The target is the DNA polymerase, beta-like protein region from Bacteria.

Target sequence: MDKNTVITAIIFFEKCLTDKGINISKIILFGSYANGTPDNESDVDLVIVSNDFDGKNIFERATLTKEAEILTIKKYLIPLDIITFSDKEFESQSINGEIIYDKTKKAA

Starting antibody Fv, numbered sequentially along each chain: VH: EVQLVESGGGLVKPGGSLKLSCAASGFDLSFYYLSWVRQTPEKRLELVAHILGLGGGTYYPDTVKGRFTISRDNAKNTLYLQMSSLKSEDTAMYYCTRLHNQSPLGQYWGQGTTLTVSS VL: DIVMTQSHKFMSTSVGDRVSITCKASQDVNAYRAWYQQRPGQSPKLLIYSDNLRFTGVPDRFTGSGSGTDFTFTISSVQAEDLAVYYCQQSTEYSLTFGGGTKLEIK

The two are predicted to dock like this:
Amino acid sequence: MDKNTVITAIIFFEKCLTDKGINISKIILFGSYANGTPDNESDVDLVIVSNDFDGKNIFERATLTKEAEILTIKKYLIPLDIITFSDKEFESQSINGEIIYDKTKKAA
Amino acid sequence: EVQLVESGGGLVKPGGSLKLSCAASGFDLSFYYLSWVRQTPEKRLELVAHILGLGGGTYYPDTVKGRFTISRDNAKNTLYLQMSSLKSEDTAMYYCTRLHNQSPLGQYWGQGTTLTVSS
Amino acid sequence: DIVMTQSHKFMSTSVGDRVSITCKASQDVNAYRAWYQQRPGQSPKLLIYSDNLRFTGVPDRFTGSGSGTDFTFTISSVQAEDLAVYYCQQSTEYSLTFGGGTKLEIK
């Protein structure tokens, strides 16, 4: 799967999340697709950053994102694996990846 | 390629202790939720422990709580299960698994390592 | 804990047949469910997860269906390599629980 198709799917995923009222701060592509080393079995690894995840465990966060994930996988047939951060959690991370969506740059 | 390789199984007497290891490669385990799942001689699958990434903590079912400790060493990219006060019902094949973060279920499994607790 | 019940411990079938394996949860697990295959001598492999999504590389003869508390795993045309034990699982809470397994035997 080429990277342009992956980026298109991520944009669709972001729209599905925002349509459900989820306020996304950032979406970051990492792993093999970001490094340019994907194979046929590679997951599309995403970090999703939102204050809506603050104070929530993994099951509560999954409830917020599950429908968008399912719709995206069904439409683009891509193997997503999603890691969620609150904005606070993300500030303490060093993620080597490609920013696909950034609310601060869009709003500015 | 994602790989998980368990080791450290063996024969232990009741009341004994043993530490299992799971060497991970192909991914940085610090960002993922990981679990130990065991398969009994009757072929039942049972959760043993979770370690949740990003400071999310640990979880143990009542059957092992207080006796087992899941931990990880991010520098060695290795998951551990420290077991103590072992009982005959702890006899099983122990699998290390990396969970799918949005659907906490075993996406990748190791080959397993066997613990036998017997007099 | 949520109890996952697979009512059939064994099922016998022939190559080319359609077979369905059932699982019942003690409470509603919504879309938080999975099906695994374990071939002899191998570790479990994820086949079906969430709202009946096939995991990467899983042939389309394997499907999941059902709602609420009752789920079905179907093989549309059984192949010889489908000899395995099939497990259902729920993931609605930290205490993940599995069905007892259904062993599929090929005549």
């Amino acid at each position: 799967m080429d990277k342009n198709t992956v980026i298109t799917a991520i944009i669709f995923f972001e729209k599905c999340l925002t349509d459900k009222g989820i306020n996304i701060s950032k979406i970051i592509l990492f792993g093999s697709y970001a490094n340019g080393t994907p194979d046929n079995e590679s997951d599309v690894d995403l970090v999703i950053v939102s204050n809506d995840f603050d104070g929530k465990n993994i099951f509560e966060r999954a409830t917020l994102t599950k429908e968008a994930e399912i719709l995206t996988i069904k439409k683009y047939l891509i193997p997503l694996d999603i890691i969620t951060f609150s904005d606070k959690e993300f500030e303490s991370q060093s993620i080597n990846g490609e920013i696909i969506y950034d609310k601060t740059k869009k709003a500015a | 390629e994602v790989q998980l390789v368990e080791s450290g199984g063996g024969l232990v007497k009741p009341g004994g202790s043993l530490k299992l290891s799971c060497a991970a490669s192909g991914f940085d385990l610090s960002f993922y939720y990981l679990s130990w799942v065991r398969q009994t001689p009757e072929k039942r699958l049972e959760l043993v422990a979770h370690i949740l990434g990003l400071g999310g903590g640990t979880y143990y079912p009542d059957t092992v709580k207080g006796r087992f400790t899941i931990s990880r060493d991010n520098a060695k990219n290795t998951l551990y299960l420290q077991m103590s006060s072992l009982k005959s019902e702890d006899t099983a094949m122990y699998y290390c698994t990396r969970l799918h973060n949005q659907s906490p279920l075993g996406q990748y499994w190791g080959q397993g390592t066997t613990l036998t607790v017997s007099s | 804990d949520i109890v996952m019940t697979q009512s059939h411990k064994f099922m016998s079938t022939s190559v080319g047949d359609r077979v369905s394996i059932t699982c019942k949860a003690s409470q509603d697990v919504n879309a938080y469910r999975a099906w695994y295959q374990q071939r002899p001598g191998q570790s479990p492999k994820l086949l079906i997860y969430s709202d009946n999504l096939r995991f990467t590389g899983v042939p389309d003869r394997f499907t999941g269906s059902g709602s609420g508390t009752d789920f079905t795993f179907t093989i549309s045309s059984v192949q010889a390599e489908d000899l395995a034990v099939y497990y259902c699982q729920q993931s609605t809470e930290y205490s993940l629980t599995f069905g007892g397994g259904t062993k599929l035997e090929i005549k």

Every structure and binding outcome here comes from computation, not measurement.

## Mutant 1

VH N101 grazes target D81, I82 and I83, and VL T56 rests against target E41. Is VH N101I + VL T56N predicted to gain or lose affinity relative to the starting design?

Prediction: Neither, so the start remains the incumbent, the best design so far. VH I101 packs against target I83 and VL N56 moves to target P79, apparently an even trade.

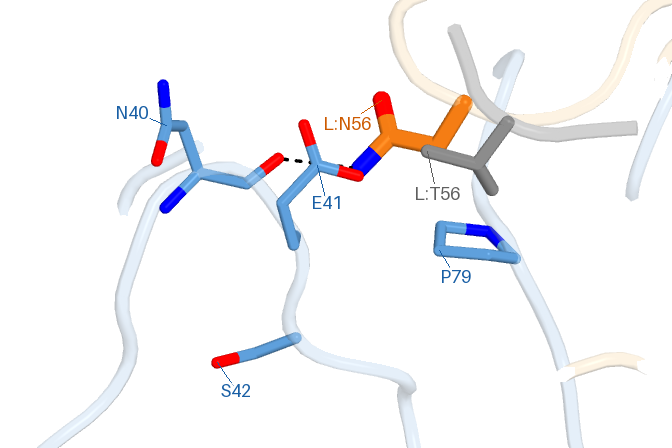
VL T56N near target E41 and P79, with the old side chain gray, the new one orange and target residues blue. Here and below, any dashes link polar atoms that lie close in one sampled model; the discussion ignores those that don't recur across predictions.

## Mutant 2

VH R98 forms a salt bridge with target D81, while VL Y32 hydrogen-bonds to target T63 and leans on K66. Should VH R98I + VL Y32H be considered a predicted gain-of-binding variant?

Prediction: No, it loses heavily, and the model cannot place it reliably. Removing a positive charge beside an acidic patch may contribute, as may the smaller ring.

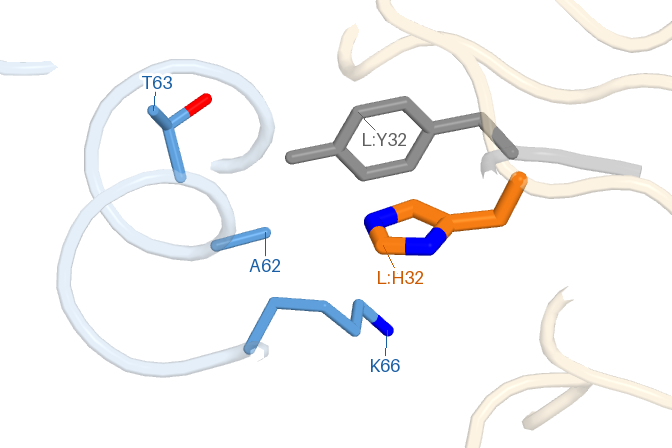
VL Y32H, laid onto the earlier pose, beside target A62, T63 and K66.

## Mutant 3

VH G53 has no steady contact, and VL Y32 meets target T63 and K66. Is this binder improved by VH G53P + VL Y32W?

Prediction: It appears so, and this becomes the incumbent. VL W32 covers target A62 and K66, plausibly trading a hydrogen bond for broader packing against the helix. VH P53 makes no steady contact but may stiffen CDR-H2. Elsewhere, VH Y32 and N101 gain hydrogen bonds to target D45 and D81.

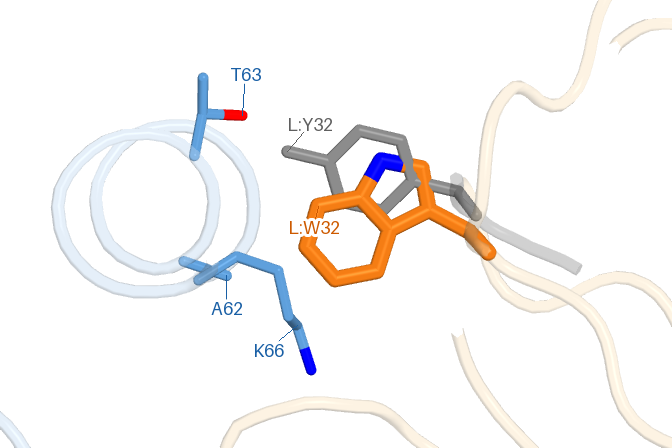
VL Y32W beside target A62, T63 and K66.

## Mutant 4

In CDR-H1, VH F31 nestles against target F30, I83 and I95, and VH Y33 against target I58. Does VH F31S + Y33E gain or lose predicted affinity?

Prediction: It loses a great deal. Both replacements only skim the target, probably because a small hydroxyl and a carboxylate cover hydrophobic surfaces poorly.

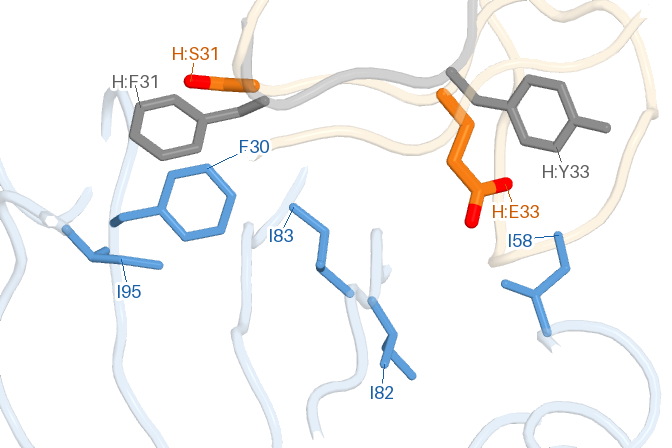
VH F31S + Y33E near target F30, I58, I83 and I95.

## Mutant 5

VH L52 brushes target I58, and VL D51 lies against target I70. Does VH L52A + VL D51N count as a predicted gain in binding?

Prediction: No, it loses binding. Neither replacement keeps a steady contact. Alanine is probably too short, and the lost negative charge near target K74 may also matter.

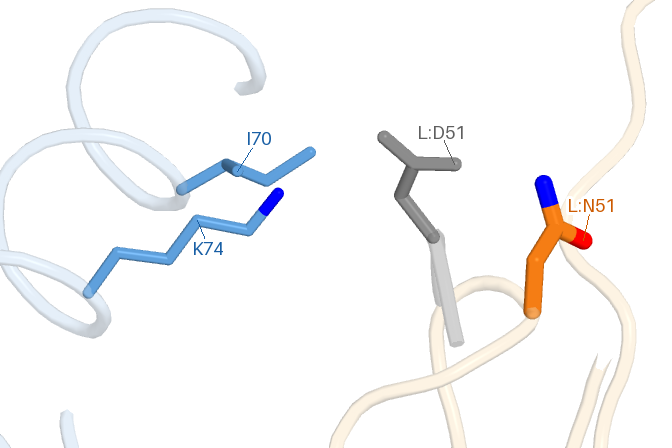
VL D51N near target I70 and K74.

## Mutant 6

VH Q102 in CDR-H3 sits against target I82, and VL T92 grazes target F59. Is the binder improved by VH Q102Y + VL T92Y?

Prediction: It appears not; binding worsens. VH Y102 lies along target K66, E69 and I70 instead of I82, while VL Y92 still only grazes F59. Leaving I82 may be the cost.

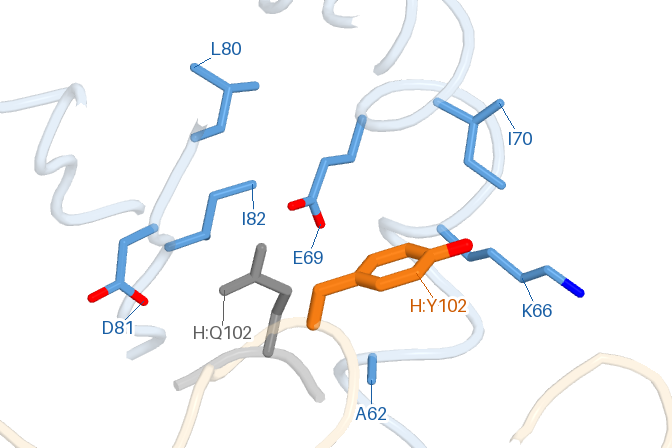
VH Q102Y among target K66, E69, I70 and I82.

## Mutant 7

VH Q102 contacts target I82, and VL S50 just reaches target K66. Which way does predicted affinity move with VH Q102Y + VL S50W?

Prediction: Neither up nor down, so the incumbent stays. Here VH Y102 keeps target I82, adds A62 and hydrogen-bonds to T65 and E69, while VL W50 meets target E69. Tyrosine seems tolerable in this arrangement, though the extra contacts bring no gain.

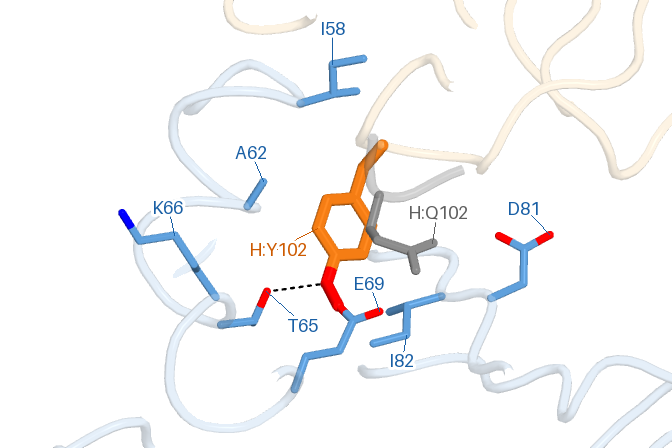
VH Q102Y among target A62, T65, E69 and I82.

## Mutant 8

VH Y33 covers target I58, and VH R98 now pairs with target D43. Should VH Y33P + R98N be expected to gain binding?

Prediction: No, it loses badly and has no dependable pose. Both replacements of VH R98 coincide with this result, suggesting that the arginine matters, though neither comes alone.

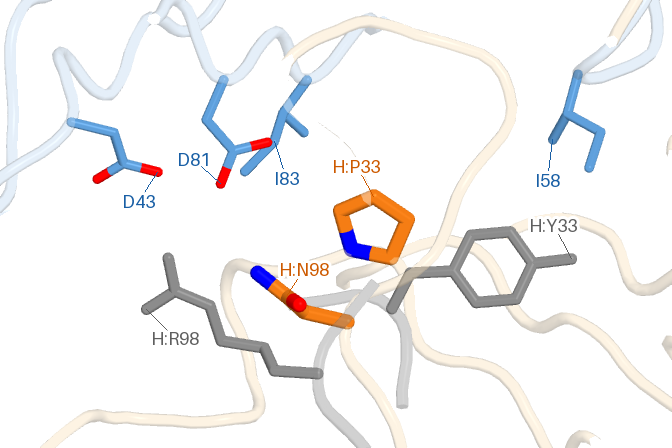
VH Y33P + R98N with target D43, I58, D81 and I83.

## Mutant 9

VH H100 lightly touches target L80 and D81, as VL E93 does target F59. Is this binder improved by VH H100R + VL E93D?

Prediction: It appears so, making this the incumbent. VH R100 forms a salt bridge with target E69 and hydrogen-bonds to the L80 backbone. Its reach and charge are the likelier explanation, since VL D93 remains peripheral, but the mutations are not separated.

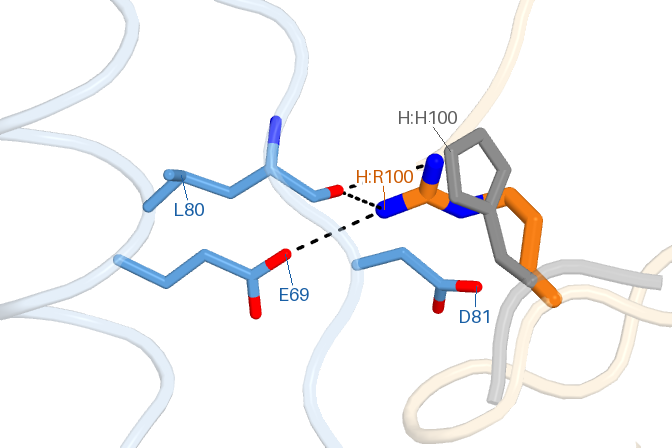
VH H100R near target E69, L80 and D81.

## Mutant 10

VH P104 and VL Y94 both press against target I58 and F59. Does VH P104W + VL Y94V gain or lose predicted affinity?

Prediction: It loses sharply. VH W104 touches both residues, but VL V94 keeps only F59, and VH R100 switches from target E69 to D43. Bulk replacing a rigid proline may distort CDR-H3, while valine covers less surface.

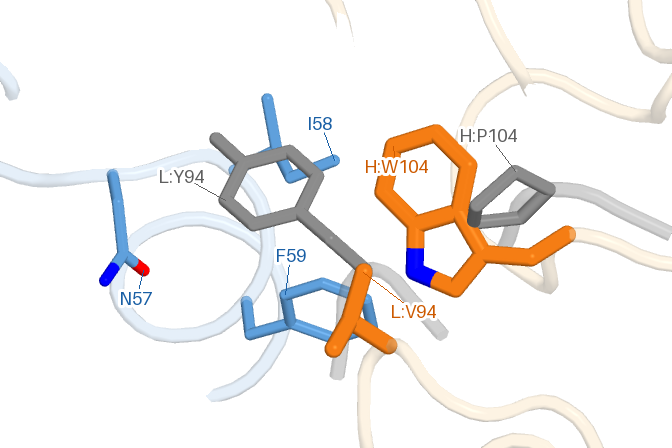
VH P104W + VL Y94V around target N57, I58 and F59.

## Mutant 11

VH F31 packs against target F30 and I95, and VH Y32 hydrogen-bonds to target D45. Is VH F31Y + Y32G a predicted gain-of-binding variant?

Prediction: Yes, it gains binding and becomes the incumbent. VH Y31 keeps the packing and adds a hydrogen bond to the target N96 backbone. VH G32 gives up its contact but may make room, as VH L54 now reaches target I83 and VH N101 adds a bond to target D81.

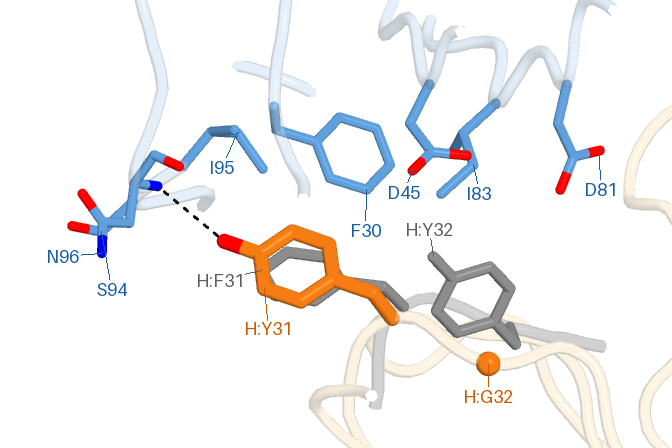
VH F31Y + Y32G near target F30, D45, I95 and N96.

## Mutant 12

VH Q102 contacts target A62 and I82 and hydrogen-bonds to T65, while VL A31 rests on target K66. Does VH Q102T + VL A31N improve the binder?

Prediction: It appears not; little changes, and the incumbent stays. VH T102 hydrogen-bonds to the target I82 backbone, perhaps offsetting its lost contacts, and VL N31 only brushes K66.

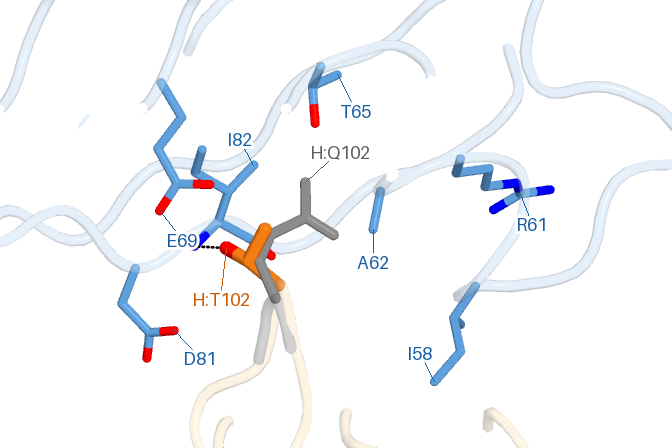
VH Q102T near target A62, T65 and I82.

## Mutant 13

VH Y33 lies against target I58, and VH P104 against target F59. Is affinity expected to rise or fall with VH Y33L + P104L?

Prediction: It falls. VH L104 retains F59, but VH L33 loses its hold on I58. Hydrophobicity alone seems insufficient, so ring shape at either position may matter.

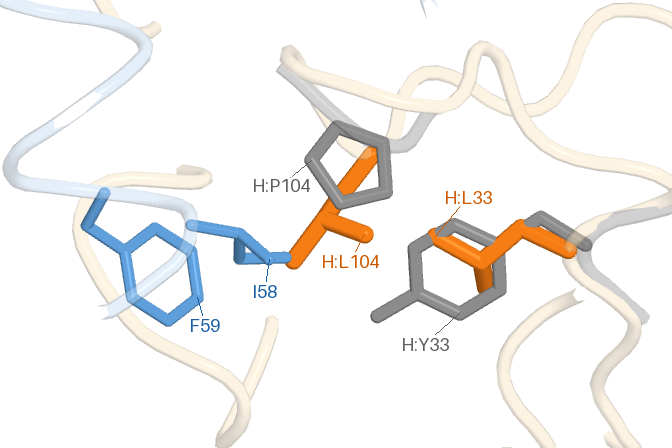
VH Y33L + P104L beside target I58 and F59.

## Mutant 14

VH Y31 engages target F30, I95 and the N96 backbone, while VL D51 grazes target I70. Should VH Y31N + VL D51A be considered a predicted gain?

Prediction: No, it loses much of its binding. VH N31 merely brushes target I83, VL A51 has no steady contact, and CDR-H2 lets go of target I83 and its bond to Q93. The missing ring may unsettle both VH loops.

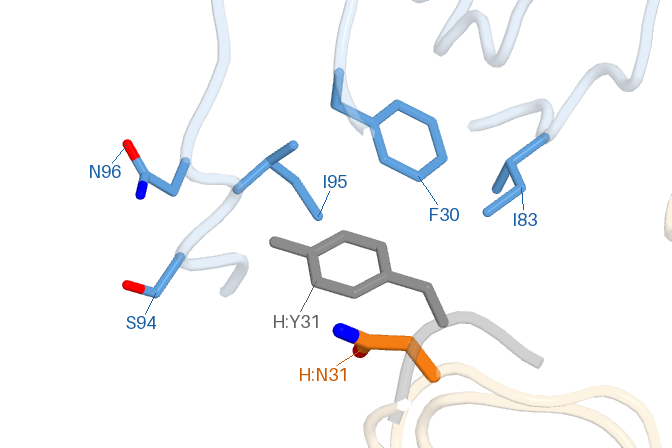
VH Y31N near target F30, I83, I95 and N96.

## Mutant 15

VH L52 meets target I58, while VH L54 covers target I83 and F85 and bonds through its backbone to Q93. Is the binder improved by VH L52E + L54A?

Prediction: It appears not; binding worsens. VH E52 skims target N57 and I58, and VH A54 loses steady contact. These hydrophobic surfaces probably suit neither a charge nor a short side chain.

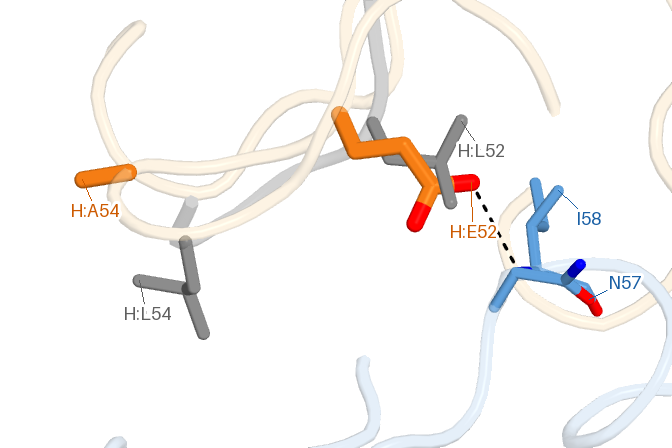
VH L52E + L54A near target N57 and I58, with the old binder laid onto the new pose.

## Mutant 16

VH Y31 holds target F30, I95 and N96, and VL L53 touches target I73. Does VH Y31K + VL L53G gain or lose predicted affinity?

Prediction: It loses by a wide margin. VH K31 keeps F30 and forms a salt bridge with target D45 but abandons I95 and N96, while VL G53 leaves I73. One ion pair apparently cannot repay those losses.

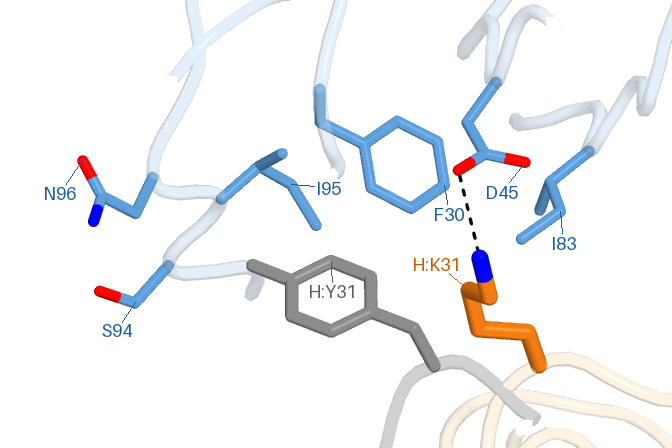
VH Y31K among target F30, D45, I95 and N96.

## Mutant 17

VH L54 spans target I83, F85 and Q93, and VL D93 grazes target F59. Should VH L54I + VL D93I be expected to gain binding?

Prediction: No, it loses binding. VH I54 touches F85 and Q93 but loses I83 and the backbone hydrogen bond, while VL I93 stays peripheral. Branching nearer the backbone may fit less well than leucine.

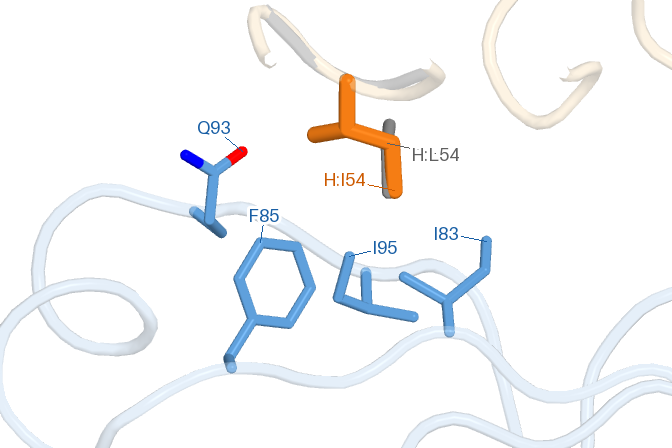
VH L54I near target I83, F85 and Q93.

## What the predictions favor

The best design is mutant 11, predicted to bind far better than the start, with a confidently modelled interface. It carries VH F31Y + Y32G + G53P + H100R and VL Y32W + E93D.

Final sequence: VH: EVQLVESGGGLVKPGGSLKLSCAASGFDLSYGYLSWVRQTPEKRLELVAHILPLGGGTYYPDTVKGRFTISRDNAKNTLYLQMSSLKSEDTAMYYCTRLRNQSPLGQYWGQGTTLTVSS VL: DIVMTQSHKFMSTSVGDRVSITCKASQDVNAWRAWYQQRPGQSPKLLIYSDNLRFTGVPDRFTGSGSGTDFTFTISSVQAEDLAVYYCQQSTDYSLTFGGGTKLEIK

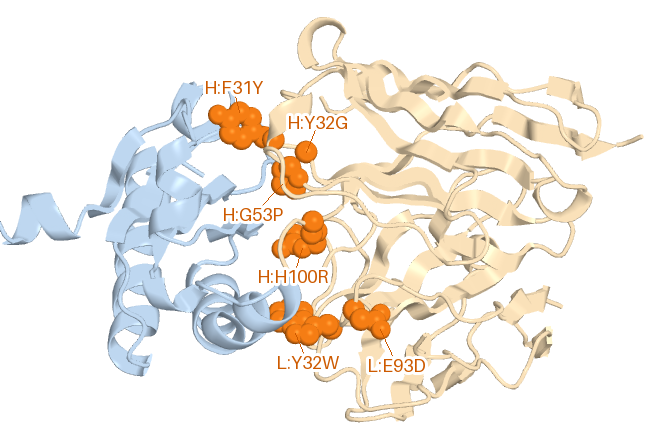
The final complex, with the target pale blue, the binder pale orange and side chains that differ from the start as orange spheres.

Because mutations come in pairs, individual preferences are inferences. The predictions favor an aromatic at VH 31 against target F30 and I95, ideally tyrosine to reach the N96 backbone, and leucine at VH 54 over target I83 and F85. Around target I58 and F59, they favor keeping VH Y33, L52 and P104 and VL Y94. Along the target helix, VL W32 suits A62 and K66, and VL L53 suits I73.

The acidic surface appears to want arginine at VH 100 for target E69, with VH N101 bonding to target D81. VH R98 seems worth keeping, although it has no prominent final contact, and VH 102 allows some variety.

The predictions argue against shrinking the hydrophobic anchors, replacing them with charges, or enlarging VH P104.